Biochemist: A lone tryptophan sits on a strand of our target, a putative Xre family DNA-binding protein from Actinomycetota.

The target's sequence is: MDELAAARRRQGLSQTLVAARMGTSQSAVARLERGDLDPRLSTLERYAQAVGQTVDWQVRPPPETT

The starting nanobody is: QVQLVESGGALVQPGGSLRLSCAASGFPVSTAWMRWYRQAPGKEREWVAAITPGSGTTTYEDSVKGRFTISRDDARNTVYLQMNSLKPEDTAVYYCAALTVSSDAATNTIRFILHWGQGTQVTVSS

This is the structural model for those sequences.
């Protein structure tokens, strides 16, 4: 599964253009999309902005009895 | 519902070994960035190890390299942390975390969800 690359492709964008918008290399974008890079959250936000996507962040604790 | 349940934490002597488990439900572990963090008393939570989706490339914080190994069993939907040569400074609550990603073409949205387990206590004491 490669949800990031699918979003980029739907926007018609190359990895090189996304990398330029992020201020990083094409190889770094390729690694991120393959899941080979352990990204910081800010990196994921910059990626989403570069591909023109709305970002929805959620933090979910484990289910527990209150 | 997504759930992460850590287990395997114990009291061990210095130089000992433990294997922690993180049983996941609600998503395939192979599709998420799976990570271990730890938090020692009075300190901030720190990243320990990660395994990438798909191919399972592993990375480690410098202080644990060569001693800890993260692994993934896709059939059991479980992530492990093998901890060897344990030291007193490894004492902490260890948390499993999962970063999941989905996209919704209808709303032009990428959704990042960070899920946390409840943690398991590891104590290394002589």
């Amino acid at each position: 599964m490669d949800e990031l690359a699918a979003a980029r492709r739907r926007q018609g964008l190359s990895q090189t253009l996304v990398a330029a918008r992020m201020g990083t290399s094409q190889s770094a974008v390729a690694r991120l999309e393959r899941g080979d890079l352990d990204p910081r959250l800010s990196t994921l936000e910059r990626y989403a902005q570069a591909v023109g996507q709305t970002v929805d962040w959620q933090v979910r604790p484990p289910p527990e009895t209150t | 519902q997504v759930q992460l349940v850590e287990s395997g934490g114990a009291l061990v002597q210095p130089g000992g070994s433990l294997r922690l488990s993180c049983a996941a439900s609600g998503f395939p572990v192979s599709t998420a960035w799976m990570r271990w963090y730890r938090q020692a008393p009075g300190k901030e939570r720190e990243w320990v190890a990660a395994i990438t989706p798909g191919s399972g490339t592993t990375t480690y914080e410098d202080s644990v390299k060569g001693r800890f190994t993260i692994s993934r069993d896709d059939a059991r939907n479980t992530v492990y942390l093998q901890m060897n040569s344990l030291k007193p400074e490894d004492t902490a609550v260890y948390y499993c975390a999962a970063l999941t990603v989905s996209s919704d073409a209808a709303t032009n949205t990428i959704r990042f969800i960070l899920h946390w387990g409840q943690g398991t206590q590891v104590t290394v004491s002589s």

How do they meet?

Structural biologist: Every structure and outcome here is computed, not measured. The binder's CDR3 pairs backbone to backbone with the strand carrying that tryptophan, W57, and rests against neighbouring helices. CDR1 and CDR2 meet the target's loop from G35 to P39. Numbering is sequential along each chain, and the baseline is the best design so far.

Biochemist: What do the binder swaps S55→G and S102→T do?

Structural biologist: S55 in CDR2 hydrogen-bonds to target D36, while S102 in CDR3 grazes target E3. The predicted effect is neutral, so the baseline stays. G55 has no lasting contact, suggesting that the serine's bond is dispensable here.

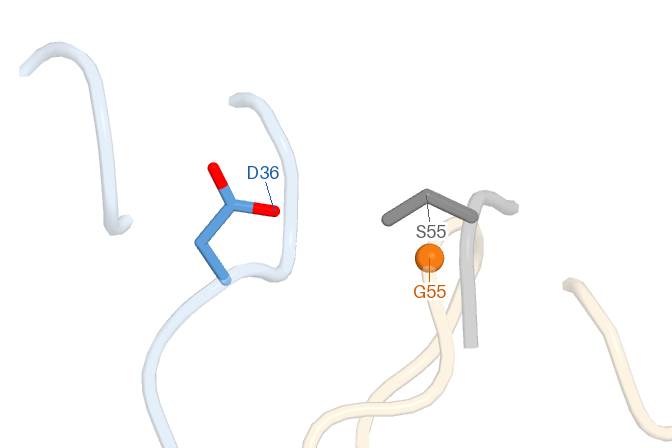
S55→G near target D36, with the old side chain gray, the new one orange and target residues blue. Throughout, dashed lines are the polar contacts of just the one model drawn; the text follows the consensus of the predictions, so the two can differ.

Biochemist: And P53→Y with S102→H?

Structural biologist: P53 in CDR2 rests on target G35, and S102 skims target E3. The pair is predicted to improve binding and becomes the baseline. Y53 also reaches target R34, and the backbones of binder Y53 and G54 now bond to G35, replacing a bond from binder T52. H102 remains peripheral, so a reseated CDR2 is the likelier explanation, though this variant cannot separate the swaps.

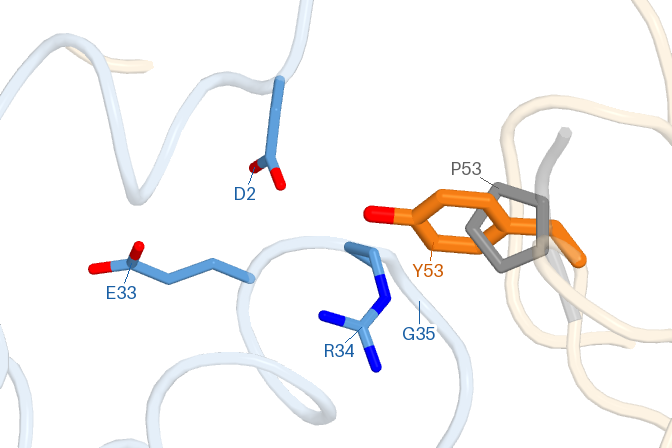
P53→Y beside target E33, R34 and G35.

Biochemist: How about L99→Y, D104→S and I110→P in CDR3?

Structural biologist: L99 touches target L44, and D104 brushes target R10. I110 nestles among target L4, A7, Y47, A48 and Q53, with backbone bonds to T54 and D56. The predicted effect is strongly negative, and no reliable complex emerges. Proline lacks the amide hydrogen used in strand pairing, making it a suspect, but the other swaps may contribute.

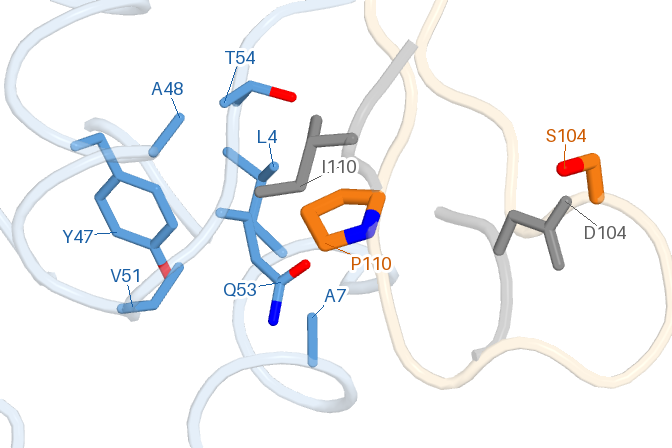
I110→P and D104→S, with target L4, A7, Y47 and T54.

Biochemist: What about Y53→F alone?

Structural biologist: Y53 lies against target R34 and G35. Predicted binding is essentially unchanged, and tyrosine stays. Phenylalanine keeps the same packing and backbone bond, so the hydroxyl seems unnecessary.

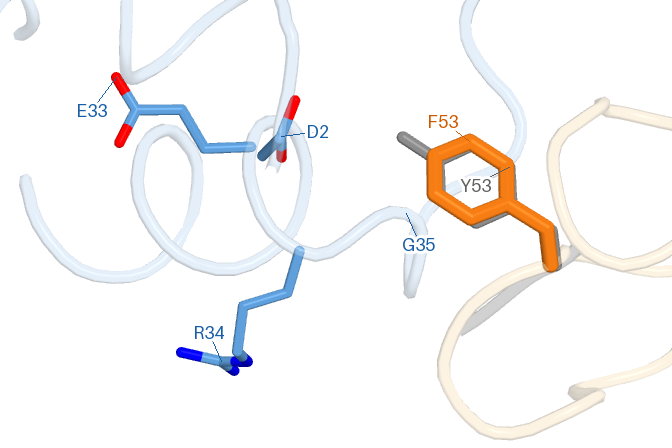
Y53→F beside target R34 and G35.

Biochemist: Suppose CDR3 takes V101→A, H102→S and F112→V?

Structural biologist: V101 contacts target E3 and L4, while H102 hardly meets E3. F112, on the paired strand, lies against target L4, L44, V55 and W57. This variant is a much better predicted binder, and all three swaps carry forward. V112 keeps the strand bonds and the packing except on L4. A101 touches L4 and L44, S102 meets target M1, and binder S103 gains a backbone bond with target D2. Smaller side chains may let the target's N-terminus settle against CDR3, though no single swap can take the credit.

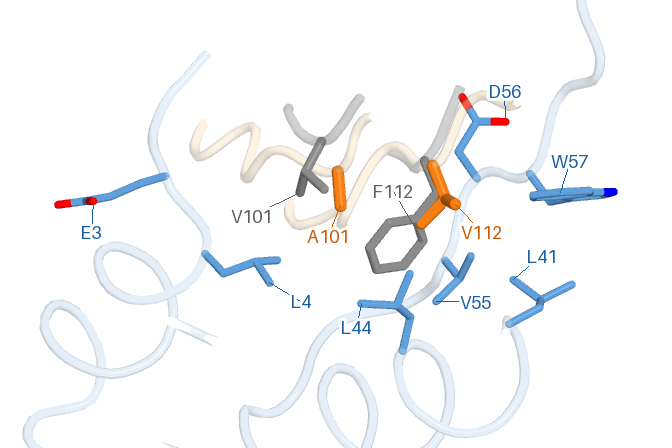
F112→V and V101→A among target L4, L44, V55 and W57.

Biochemist: What follows from S103→M, N108→F and L114→Q?

Structural biologist: In CDR3, S103 bonds to target D2 and R10, N108 bonds to target G52's backbone, and L114 leans on W57. Together the swaps are predicted to impair binding severely. M103 and F108 both touch R10, but those bonds disappear, and Q114 keeps its strand pairing without the W57 contact. Any of these losses could matter.

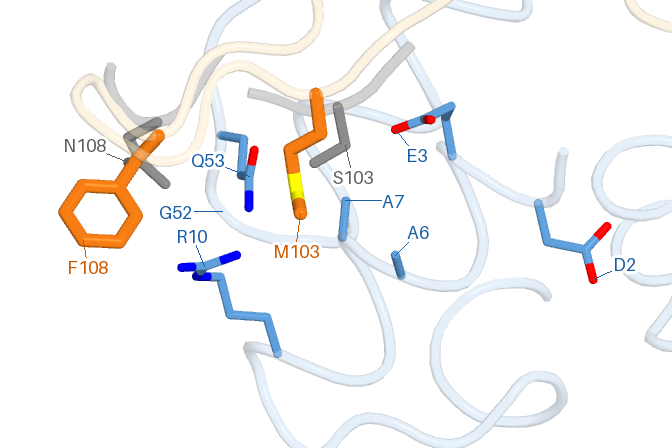
S103→M and N108→F near target D2, R10 and G52.

Biochemist: And L114→I by itself?

Structural biologist: Besides touching target W57, L114 pairs with the backbone of Q58 and R60. The variant is a far poorer predicted binder. I114 stays paired but touches target L41 instead of W57, and binder A101 loses target L4. Branching nearer the backbone may fit badly, although these modest shifts hardly explain so large a drop.

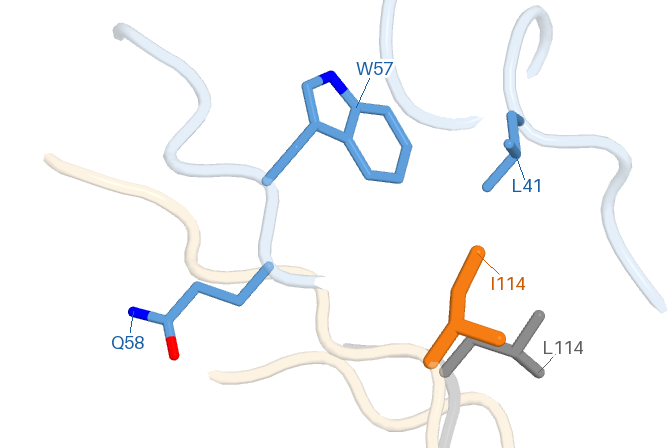
L114→I with target L41, W57 and Q58.

Biochemist: What happens with L99→V and V112→E?

Structural biologist: L99 sits on target P39, and V112 against target L44, V55 and W57. The predicted effect is sharply negative, with no dependable binding arrangement. Burying a charge in that hydrophobic patch is a plausible cause, though shortening residue 99 may also cost something.

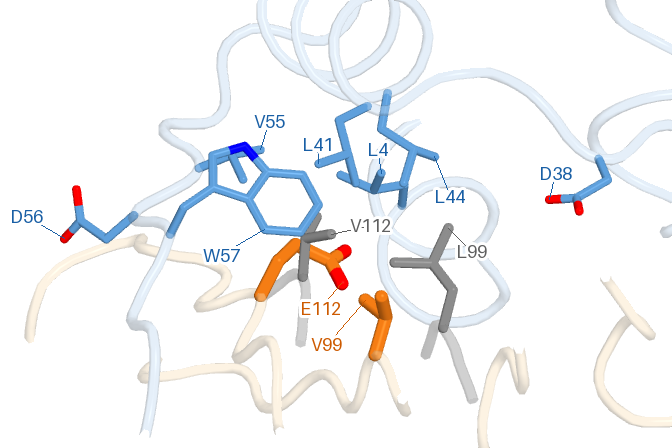
V112→E and L99→V with target L44, V55 and W57.

Biochemist: How does A50→R fare?

Structural biologist: A50 in CDR2 only just reaches target D38. The swap is predicted to impair binding greatly, even though R50 forms a salt bridge with D38. The contacts don't explain this. Binder R35 already pairs with that aspartate, so crowding of positive charges is one possibility.

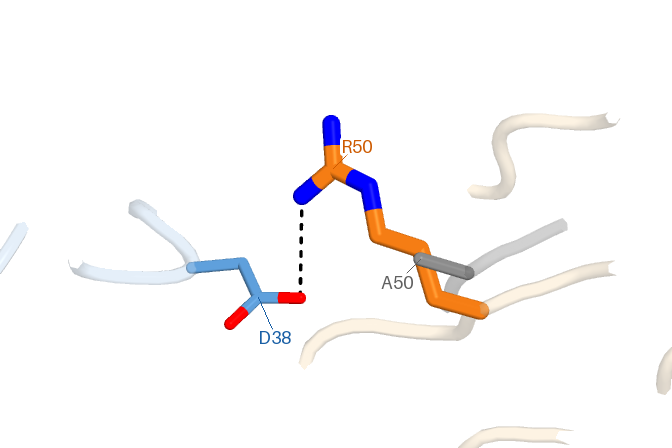
A50→R beside target D38.

Biochemist: And I113→D?

Structural biologist: I113 in CDR3 lies along target Q58 and R60. Here the predicted effect is positive, giving a new baseline. D113 retains only the Q58 contact, and binder R111 loses its salt bridge to target D56, but framework residues R45 and Y95 engage the target's tail around P62 and P63. Aspartate may suit these polar surroundings and let the tail shift, though no salt bridge to R60 appears.

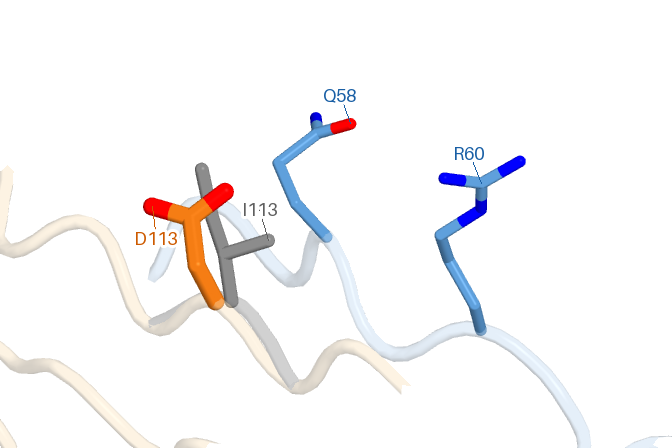
I113→D beside target Q58 and R60.

Biochemist: What does S103→L do?

Structural biologist: S103 touches target D2 and A7, bonding to D2's backbone and to R10. Leucine makes a much poorer predicted binder. It lies against target E3, A6 and A7 without those bonds, and its binder neighbours lose target M1. Consistent with the methionine variant, this position seems to need a small polar residue.

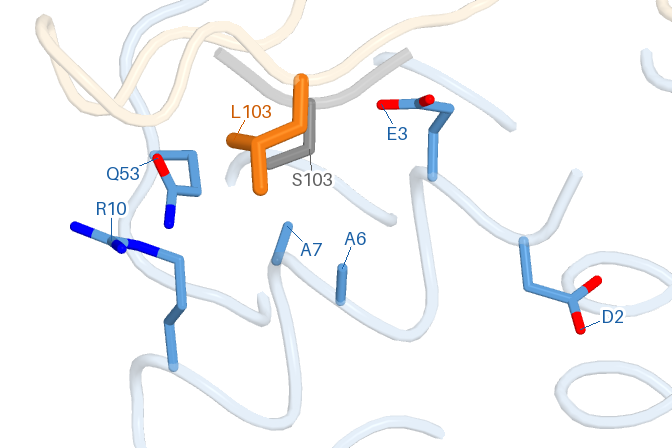
S103→L among target D2, E3, A6, A7 and R10.

Biochemist: How about W33→Y with V112→L?

Structural biologist: W33 in CDR1 spans target L32, G35, L37, D38 and P39, bonding to the loop's backbone. V112 occupies the patch beside target W57. The predicted effect is heavily negative, and the complex cannot be placed with confidence. Both swaps preserve chemical character, so shape probably matters at one or both sites.

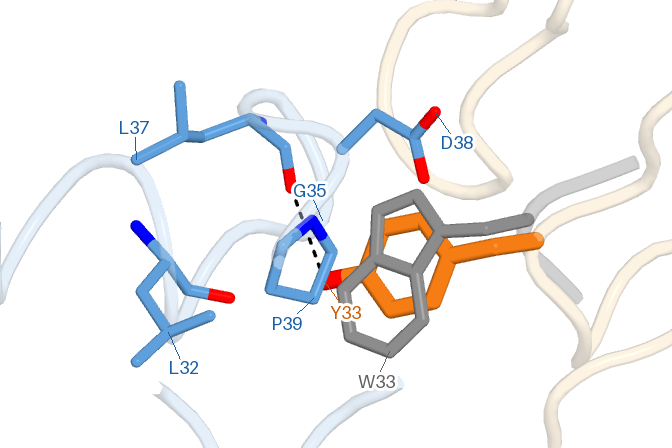
W33→Y with target L32, G35, L37, D38 and P39.

Biochemist: And W33→K, V112→Y and H115→W together?

Structural biologist: W33 and V112 hold that same loop and patch, while H115 in CDR3 touches and hydrogen-bonds to target R60. This combination is predicted to impair binding badly. No trustworthy structure results, so I can only infer that it disturbs one or more of those anchors.

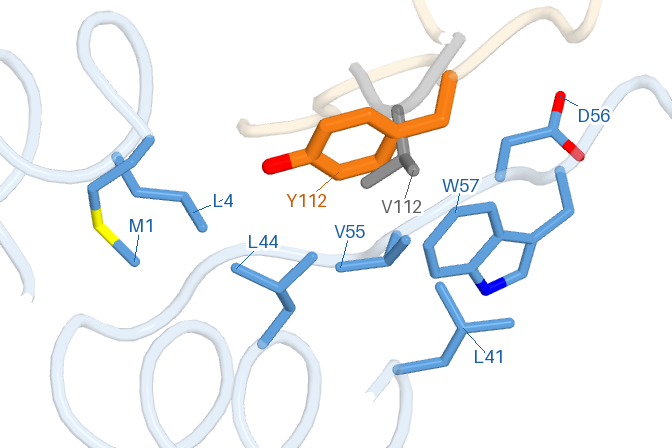
V112→Y among target L4, L44, V55 and W57.

Biochemist: What of W33→F with A101→I?

Structural biologist: W33 bonds to the backbone of target G35 and L37, and A101 touches target L44. The result is a far poorer predicted binder. F33 still covers the loop but loses those bonds and target L32, while I101 adds target L4. The missing indole NH could be responsible, as could renewed bulk at 101.

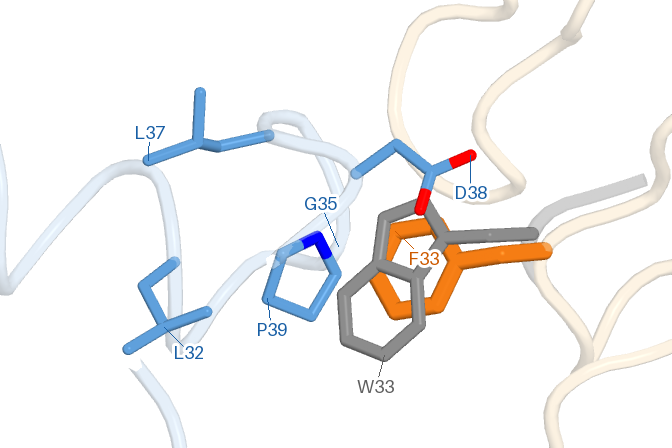
W33→F with target L32, G35, L37 and P39.

Biochemist: And L99→D with D104→Y?

Structural biologist: L99 contacts target P39 and L44, and D104 rests on target M1. The predicted effect is strongly negative, leaving no credible docked structure. A carboxylate probably suits leucine's nonpolar surroundings poorly, but position 99 never changes alone.

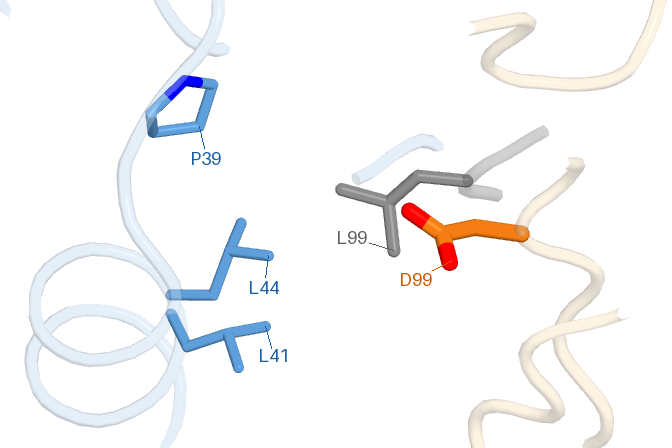
L99→D near target P39, L41 and L44.

Biochemist: What about Y53→P?

Structural biologist: Y53 lies on target R34 and G35, with a backbone bond to G35. Restoring proline is predicted to impair binding greatly. P53 merely touches G35, binder G54 and S55 lose their backbone bonds to the loop, and binder W33 loses target L32. Since phenylalanine is tolerated, an aromatic ring, a free backbone NH or both probably seat CDR2.

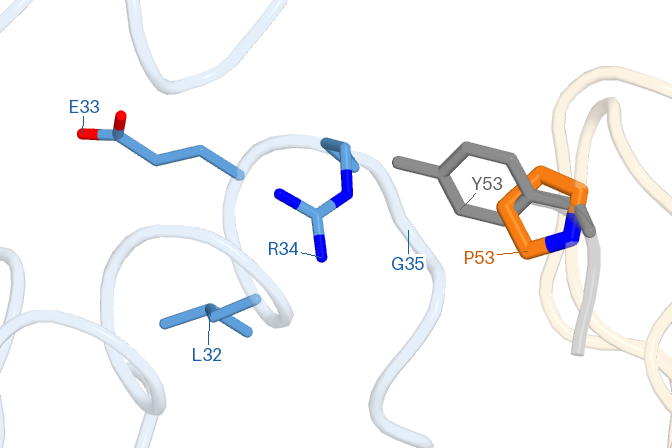
Y53→P with target L32, R34 and G35.

Biochemist: And A50→Y, G54→K and S55→Y in CDR2?

Structural biologist: A50 grazes target D38, G54 bonds to target G35's backbone, and S55 bonds to target D36. This is a much poorer predicted binder. Y50 touches D38, while K54 and Y55 lie over target R34 and its neighbours without the old bonds. The turn may need glycine's flexibility, or bulk at 50 may hurt, which would also fit the arginine variant.

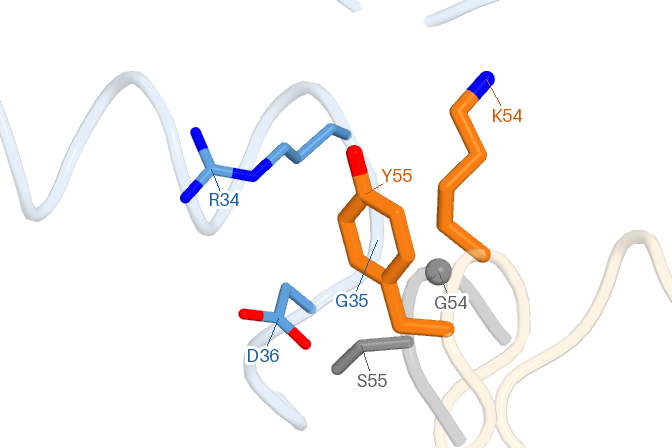
G54→K and S55→Y beside target R34, G35 and D36.

Biochemist: Which design is best overall?

Structural biologist: The one carrying P53→Y, V101→A, F112→V and I113→D, with serine restored at 102. It is a far better predicted binder than the start, and its interface is modelled with confidence.

Its sequence is: QVQLVESGGALVQPGGSLRLSCAASGFPVSTAWMRWYRQAPGKEREWVAAITYGSGTTTYEDSVKGRFTISRDDARNTVYLQMNSLKPEDTAVYYCAALTASSDAATNTIRVDLHWGQGTQVTVSS

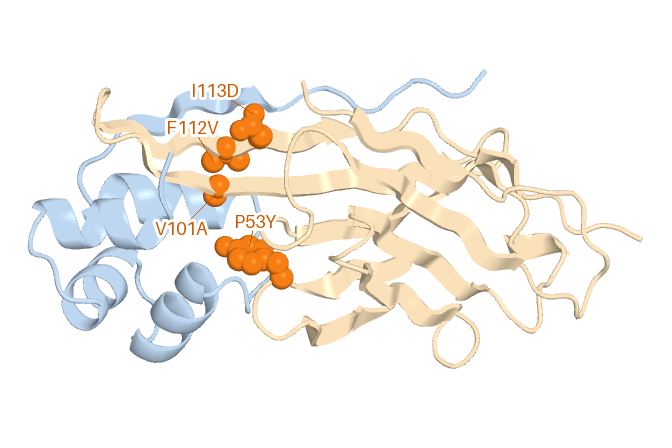
The final complex, with the target pale blue, the binder pale orange and side chains that differ from the start as orange spheres.

Biochemist: So what does this target want from a binder?

Structural biologist: The predictions favor a CDR3 strand paired with target T54 through R60, presenting hydrophobic side chains of the right shape: isoleucine at 110, valine at 112 and leucine at 114. Aspartate is preferred to isoleucine at 113. Nearby, they favor serine at 103 for target D2 and R10 and, less certainly, leucine at 99 and alanine at 101. Against the target's G35 to P39 loop, they favor binder W33, R35 for the salt bridge, an aromatic residue at 53 and probably glycine at 54.

They argue against bulk at 50 and 103 and proline at 53. Combined swaps also caution against proline in the paired strand, charge at 99 or 112, and enlarging 112. Added contacts alone are a poor guide, especially when they displace hydrogen bonds.